The target is an FHA domain-containing protein from Eubacteriales, possibly just one domain of it, with this sequence: MIIGKAGQGQRPDVDLSDCAYSSFVDFQHAILNFCLDQWYVEDAESHNGVKVEKAEDGECYKVIHHPCRVSAGDILHIANTRLLLT

We start from a minibinder of 64 residues: RILRRKRIRDDDGNLYWIFLYRKDDGSVIYIVFVLKNDILILLSPEESERAVKELEGYPVEEEN

A model of the two together, with the target as the first chain:
């Protein structure tokens, strides 16, 4: 499941074109996968990166090279756009 | 595997992506994202089912 913005003949599964910070979002920015009842986020070689703000400590961890498991209460940062998991 | 996807905008301008998703065990669930006030929200399973019911009959902006 791809998060990004539409353009250049591409359409992500979740299109952030309507967001205030869409100019910082790549056409294929992040990949969100559901596996064994758990969510995992990957950075799709984005220019502005993906971070996970863990609910348990409030710390932000940059997603680099590896899928990162995410849970309810965590906040994903797709560039400057926030995704709240509930 | 995504079986079906819809995009719906509600009366308040919130944008919903509704995915019908088949898990690896063959069971099928709804996965729902909502964009509200520039914050994207991934709904819980309970909230997703409620959203699907509440959005029944709304015009679909995009569907596969």
């Amino acid at each position: 499941m791809i998060i990004g913005k539409a353009g250049q003949g591409q359409r992500p599964d979740v299109d952030l074109s309507d967001c205030a910070y869409s100019s910082f979002v790549d056409f294929q920015h992040a990949i969100l996968n559901f596996c064994l009842d758990q969510w995992y986020v990957e950075d799709a070689e984005s220019h502005n990166g993906v971070k996970v703000e863990k609910a348990e400590d409030g710390e932000c961890y940059k997603v680099i090279h590896h899928p990162c498991r995410v849970s309810a209460g965590d906040i994903l940062h797709i560039a400057n756009t926030r995704l709240l998991l509930t | 595997r995504i079986l079906r996807r819809k995009r719906i905008r509600d009366d308040d301008g919130n944008l919903y992506w509704i995915f019908l998703y088949r898990k690896d065990d063959g069971s099928v669930i709804y996965i729902v994202f909502v964009l509200k006030n520039d914050i994207l929200i991934l709904l819980s399973p309970e909230e997703s089912e409620r959203a699907v019911k509440e959005l029944e009959g709304y015009p679909v902006e995009e569907e596969n």

The site has a largely hydrophobic floor, formed by the target's strand residues M1, L32, F34, W39, L83 and L85. Beside it runs a loop carrying V14, C19, A20 and the charged R11, D13, D15 and D18. The binder lays its sheet over this surface, and its fourth strand pairs with the target's backbone from R82 to T86. Everything we will see about binding, structures and outcomes alike, is calculated rather than measured. Each variant is built on the best design so far and compared with it.

We begin with Y to W at position 21 and L to F at position 42, a pair that is predicted to impair binding. In the binder's second strand, Y21 rests against the target's F34 and hydrogen-bonds to its backbone. The tryptophan meets the target's M1 instead, and the binder's I29 also loses F34. In the fourth strand, F42 keeps the leucine's backbone bonds and its contacts with the target's W39 and L85, and adds L32. Letting go of F34 may be the cost, but we cannot separate the two substitutions.

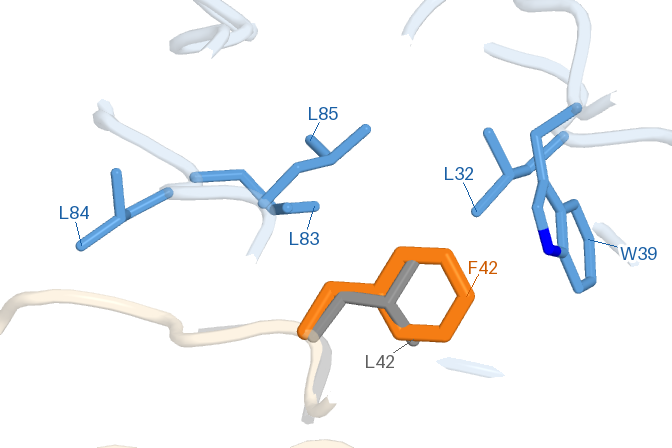
L to F at position 42, with the old side chain in gray, the new one in orange, and the target's L32, W39, L83, L84 and L85 in blue. In every panel, a dashed line is a polar contact in that particular model; the description keeps to bonds found in a majority of the models.

Next is F to R at position 19, which the calculation disfavors. This second-strand phenylalanine lies against the target's M1, D13 and V14, whereas arginine makes only a hydrogen bond to the D13 backbone. The binder's R7 and I41 gain contacts, but its W17 loses the target's V14 and its Y21 loses F34. A charged group is probably a poor replacement for nonpolar cover here.

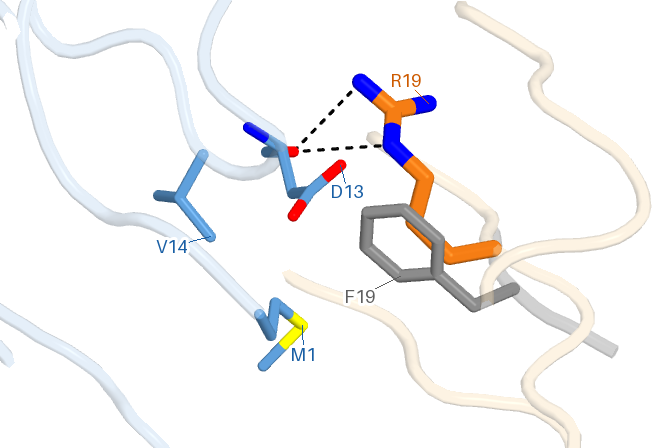
F to R at position 19, beside the target's M1, D13 and V14.

With S to G at position 44, predicted binding stays about the same. This loop residue bonds to the target's T86 through its backbone, which glycine can do equally well. The binder's E47 loses its own hydrogen bond to T86, apparently at little cost.

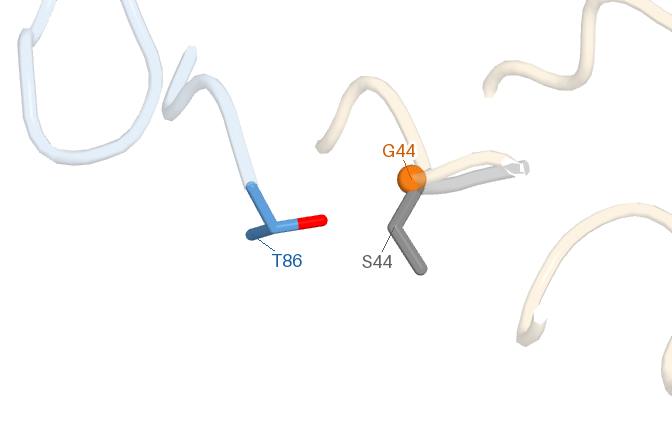
S to G at position 44, next to the target's T86.

Combining R to H at position 9 with I to G at position 29 is computed to be unfavorable. In the first strand, R9 gives up a salt bridge to the target's D18, and in the third, I29 gives up contact with F34. Neither replacement holds on to the target, and the binder's W17, Y21 and K23 lose interactions too. Glycine removes a nonpolar side chain and tends to destabilize strands, so it is a plausible culprit, though it is not tested alone.

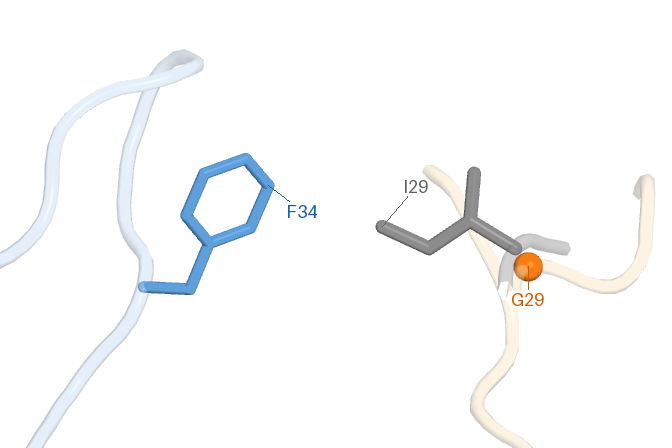
I to G at position 29, near the target's F34.

The calculation is indifferent to E to Q at position 62. Removing this charge from the fifth strand ends a salt bridge to the target's R11. The binder's neighboring E63 now touches R11 and bonds to it through the backbone, which may compensate.

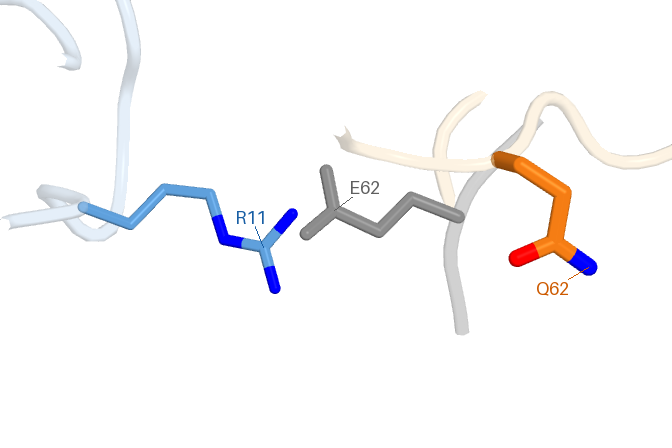
E to Q at position 62, with the target's R11.

Changing K to F at position 23 is predicted to diminish binding. This second-strand lysine does two jobs, leaning on the target's F34 and forming a salt bridge with D37. Phenylalanine does only the first. The binder's Y21 also loses F34, and its I2 loses the target's M1. The ring may be disturbing its neighbors as well as removing a useful charge.

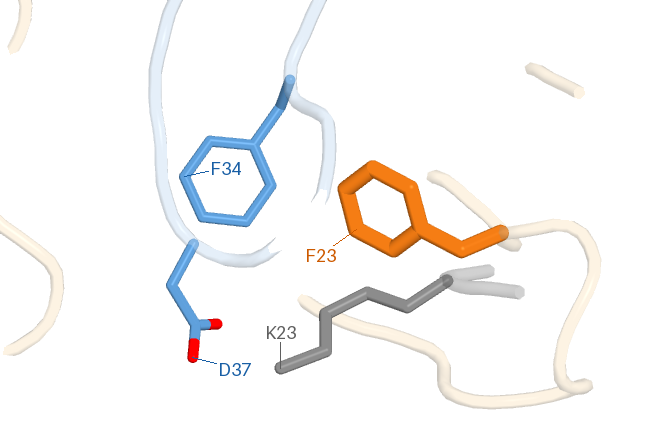
K to F at position 23, alongside the target's F34 and D37.

Now we try R to Y at position 9, and computed binding hardly moves. Tyrosine only grazes the target's D18, so the arginine's salt bridge seems dispensable. That points further toward the glycine in the earlier pair, although tyrosine and histidine need not behave alike.

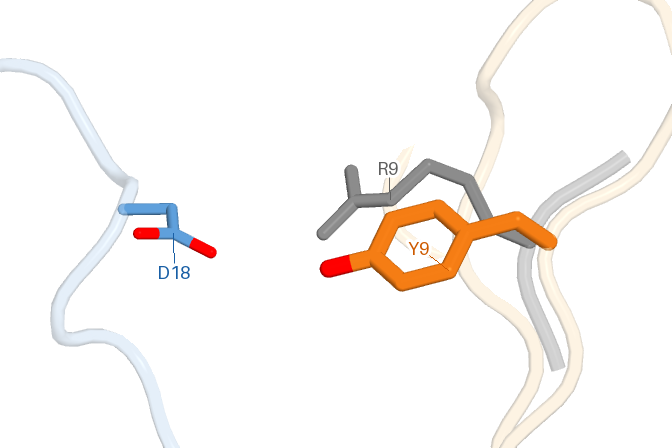
R to Y at position 9, near the target's D18.

The substitution of L to V at position 40 is predicted to improve binding. We are in the strand that pairs with the target. Valine keeps the backbone hydrogen bonds to the target's R82 and L84 and the contact with L83, while giving up V14. The binder's D38 also settles against the target's A20. Valine is branched close to the backbone and favors strand geometry, so it may steady the pairing. This becomes the best design so far.

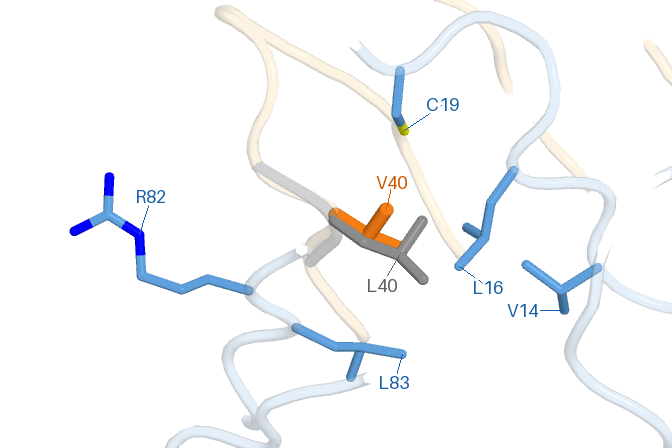
L to V at position 40, among the target's V14, L16, C19, R82 and L83.

On that background, W to F at position 17 leaves the prediction essentially unchanged. The smaller ring, in the second strand, still lies against the target's D15 but no longer reaches V14, which the binder's F19 also loses. The binder's D38 gains the target's C19, while its R7 comes close to the like-charged R11. These shifts may cancel, and we keep tryptophan for now.

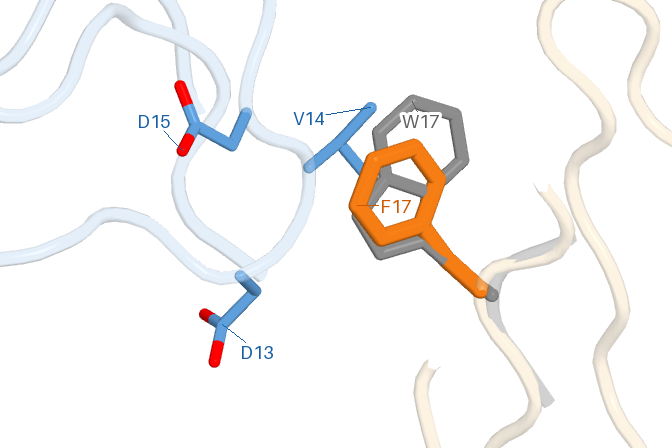
W to F at position 17, beside the target's D13, V14 and D15.

Replacing E with A at position 56 is computed to be neutral. Neither side chain at this loop position makes a lasting contact with the target, so there is little at the interface to change.

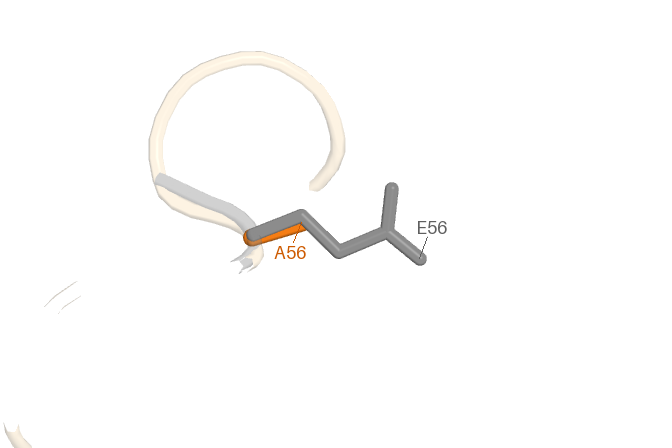
E to A at position 56, with no target residue near enough to show.

For L to I at position 15, the calculation shows no clear preference. Leucine in the second strand just brushes the target's D18, and isoleucine sits against it more fully. The binder's R9, however, loses its salt bridge to that aspartate, so one contact is traded for another.

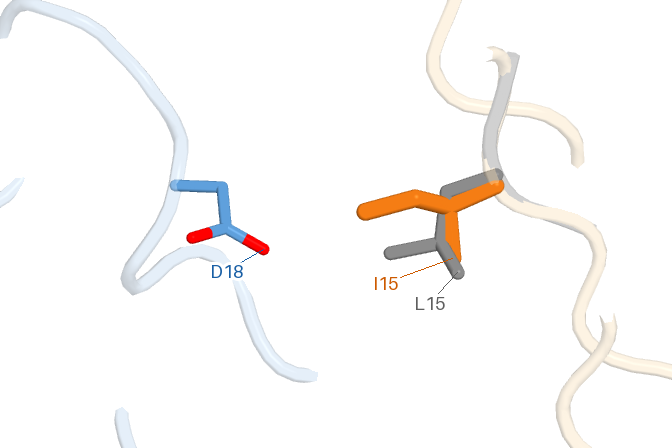
L to I at position 15, next to the target's D18.

Taking W to F at position 17 together with F to L at position 19 is favored by the calculation. F17 again touches the target's D15, with the same shifts at the binder's R7 and D38. L19 keeps the target's M1 but releases D13 and V14. Since the substitution at 17 is neutral alone, the gain presumably comes from the leucine or from the combination. Smaller nonpolar side chains may fit the loop more comfortably, though the contacts do not establish this. We carry both forward, along with V40.

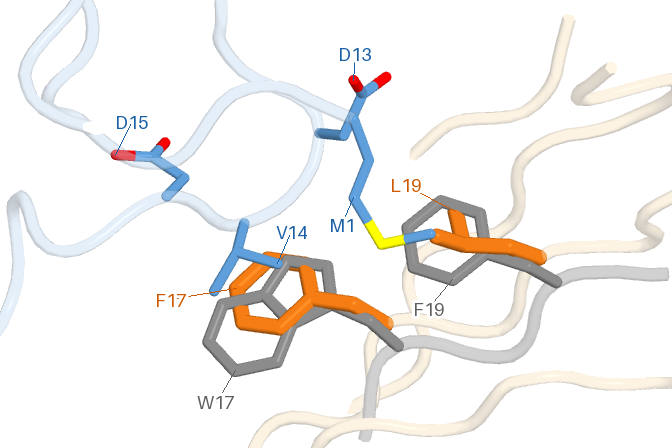
W to F at position 17 and F to L at position 19, with the target's M1, D13, V14 and D15.

Pairing L to I at position 15 with Y to F at position 21 makes no real difference to predicted binding. The binder's I15 again meets the target's D18. Without a hydroxyl, F21 cannot hydrogen-bond to the backbone of the target's F34, but its ring stays against that residue. Several disfavored variants lose this same hydrogen bond, and we can now infer that the nonpolar contacts around F34 probably matter more.

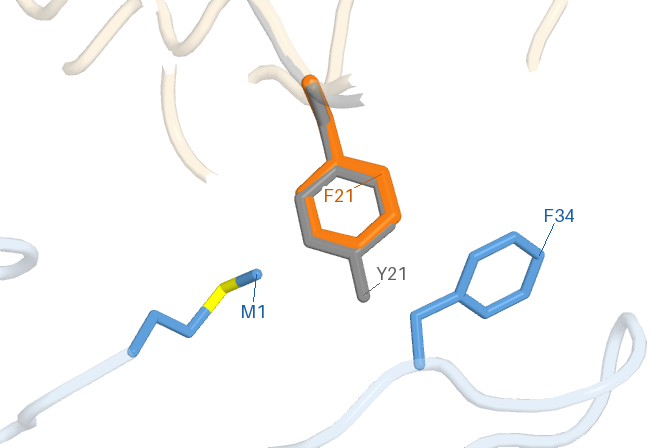
Y to F at position 21, near the target's M1 and F34.

A charge reversal, E to K at position 46, is neither favored nor disfavored by the calculation. This helix position does not engage the target with either charge.

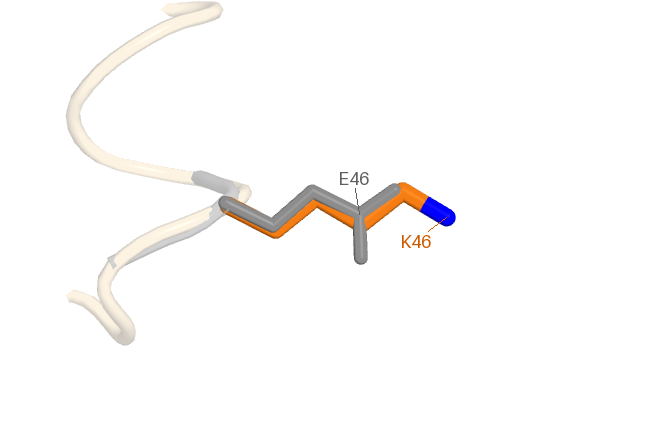
E to K at position 46, where no target residue is within range.

L to I at position 15 plus E to A at position 56 is also computed to be neutral, as each is alone. The binder's I15 contacts the target's D18, R9 loses its salt bridge there, and A56 stays clear of the interface.

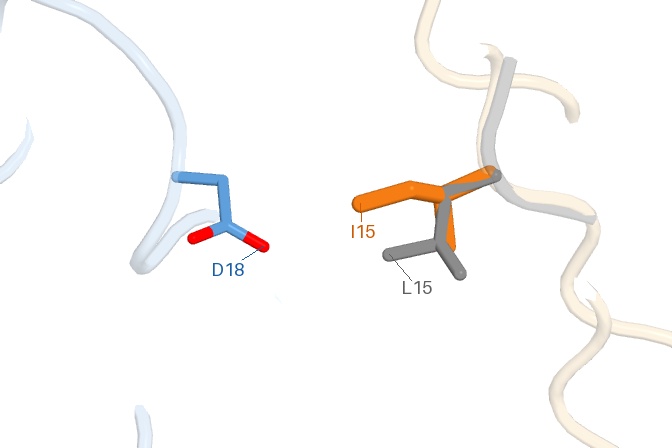
L to I at position 15, shown with the target's D18.

The variant with F to E at position 33 and I to M at position 39 is predicted to impair binding severely. From the third strand, F33 reaches the target's M1, V14, L32 and L83, whereas glutamate only skims V14 and D15. The binder shifts on the target, and its R5 and R7 lose salt bridges to D13 and D15. Position 39, in the fourth strand, makes only glancing contact, with the target's R82 before and with R82 and L84 after. The likely cause, though not isolated, is a negative charge placed in a hydrophobic patch bordered by aspartates.

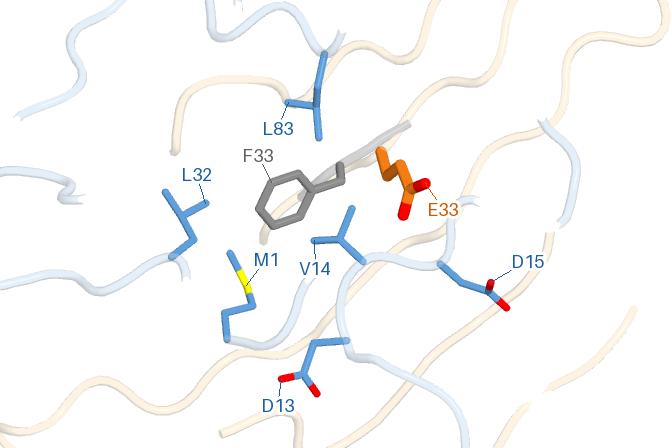
F to E at position 33, amid the target's M1, D13, V14, D15, L32 and L83.

At the start of the binder's first strand, R to M at position 1 is predicted to boost binding. Neither residue stays in touch with the target, so the contacts offer no explanation. The methionine joins the best design so far.

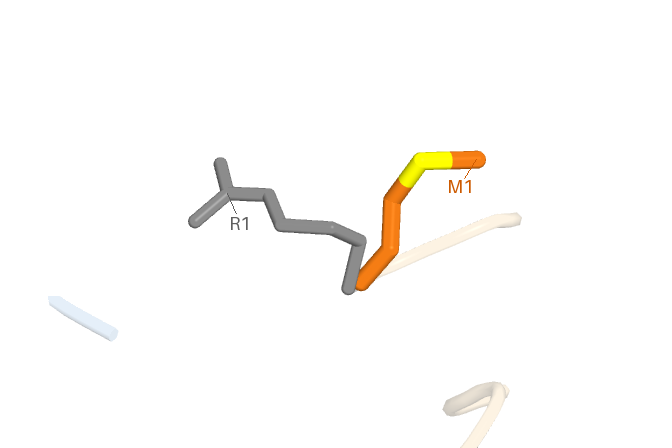
R to M at the binder's position 1, with no target residue close enough to appear.

Changing F to K at position 17 is strongly disfavored by the calculation. Lysine might seem a natural partner for the target's D15, but it forms a backbone hydrogen bond rather than a salt bridge, and the ring's contact is gone. The binder's I2 gains the target's D13, yet R7 and R9 lose salt bridges to D15 and D18, and L19 loses the target's M1. Since both tryptophan and phenylalanine serve here, a ring may help seat this whole region.

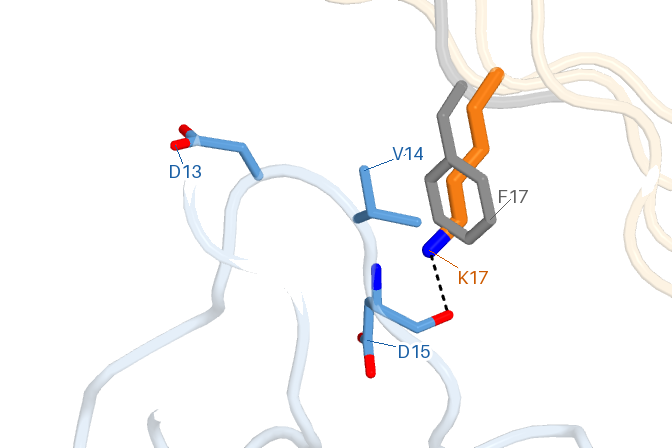
F to K at position 17, beside the target's D13, V14 and D15.

The best design overall carries R to M at position 1, W to F at position 17, F to L at position 19 and L to V at position 40. It is predicted to bind far better than the starting design, and its interface is modelled with confidence.

Here is its sequence: MILRRKRIRDDDGNLYFILLYRKDDGSVIYIVFVLKNDIVILLSPEESERAVKELEGYPVEEEN

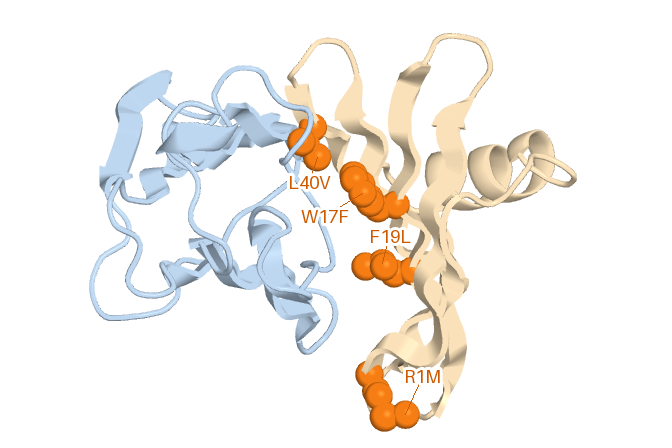
The final complex, with the target in pale blue, the binder in pale orange, and the side chains that differ from the start as orange spheres.

So what does this target want? The predictions favor a binder that pairs a strand with the target's R82 to T86, with valine preferred to leucine at binder position 40 and L42 lying against the target's W39 and L85. They favor nonpolar cover for the floor, with the binder's F33 at the center, I31 beside it, and I29 and a tyrosine or phenylalanine at 21 against the target's F34. Toward the acidic loop, they favor an aromatic ring at binder position 17, best as phenylalanine with leucine at 19.

Charge suits the rim, where the binder's K23 meets the target's D37 and its R5 and R7 meet the loop's aspartates, although the salt bridges from binder positions 9 and 62 each appear expendable. Binder positions 15, 44, 46 and 56 tolerate the substitutions tried, and methionine is favored at position 1 for reasons we cannot see. The predictions argue against a positive charge at 17 or 19 and against phenylalanine at 23. With less certainty, because these come in pairs, they also argue against glutamate at 33, glycine at 29, and enlarging 21 and 42 together.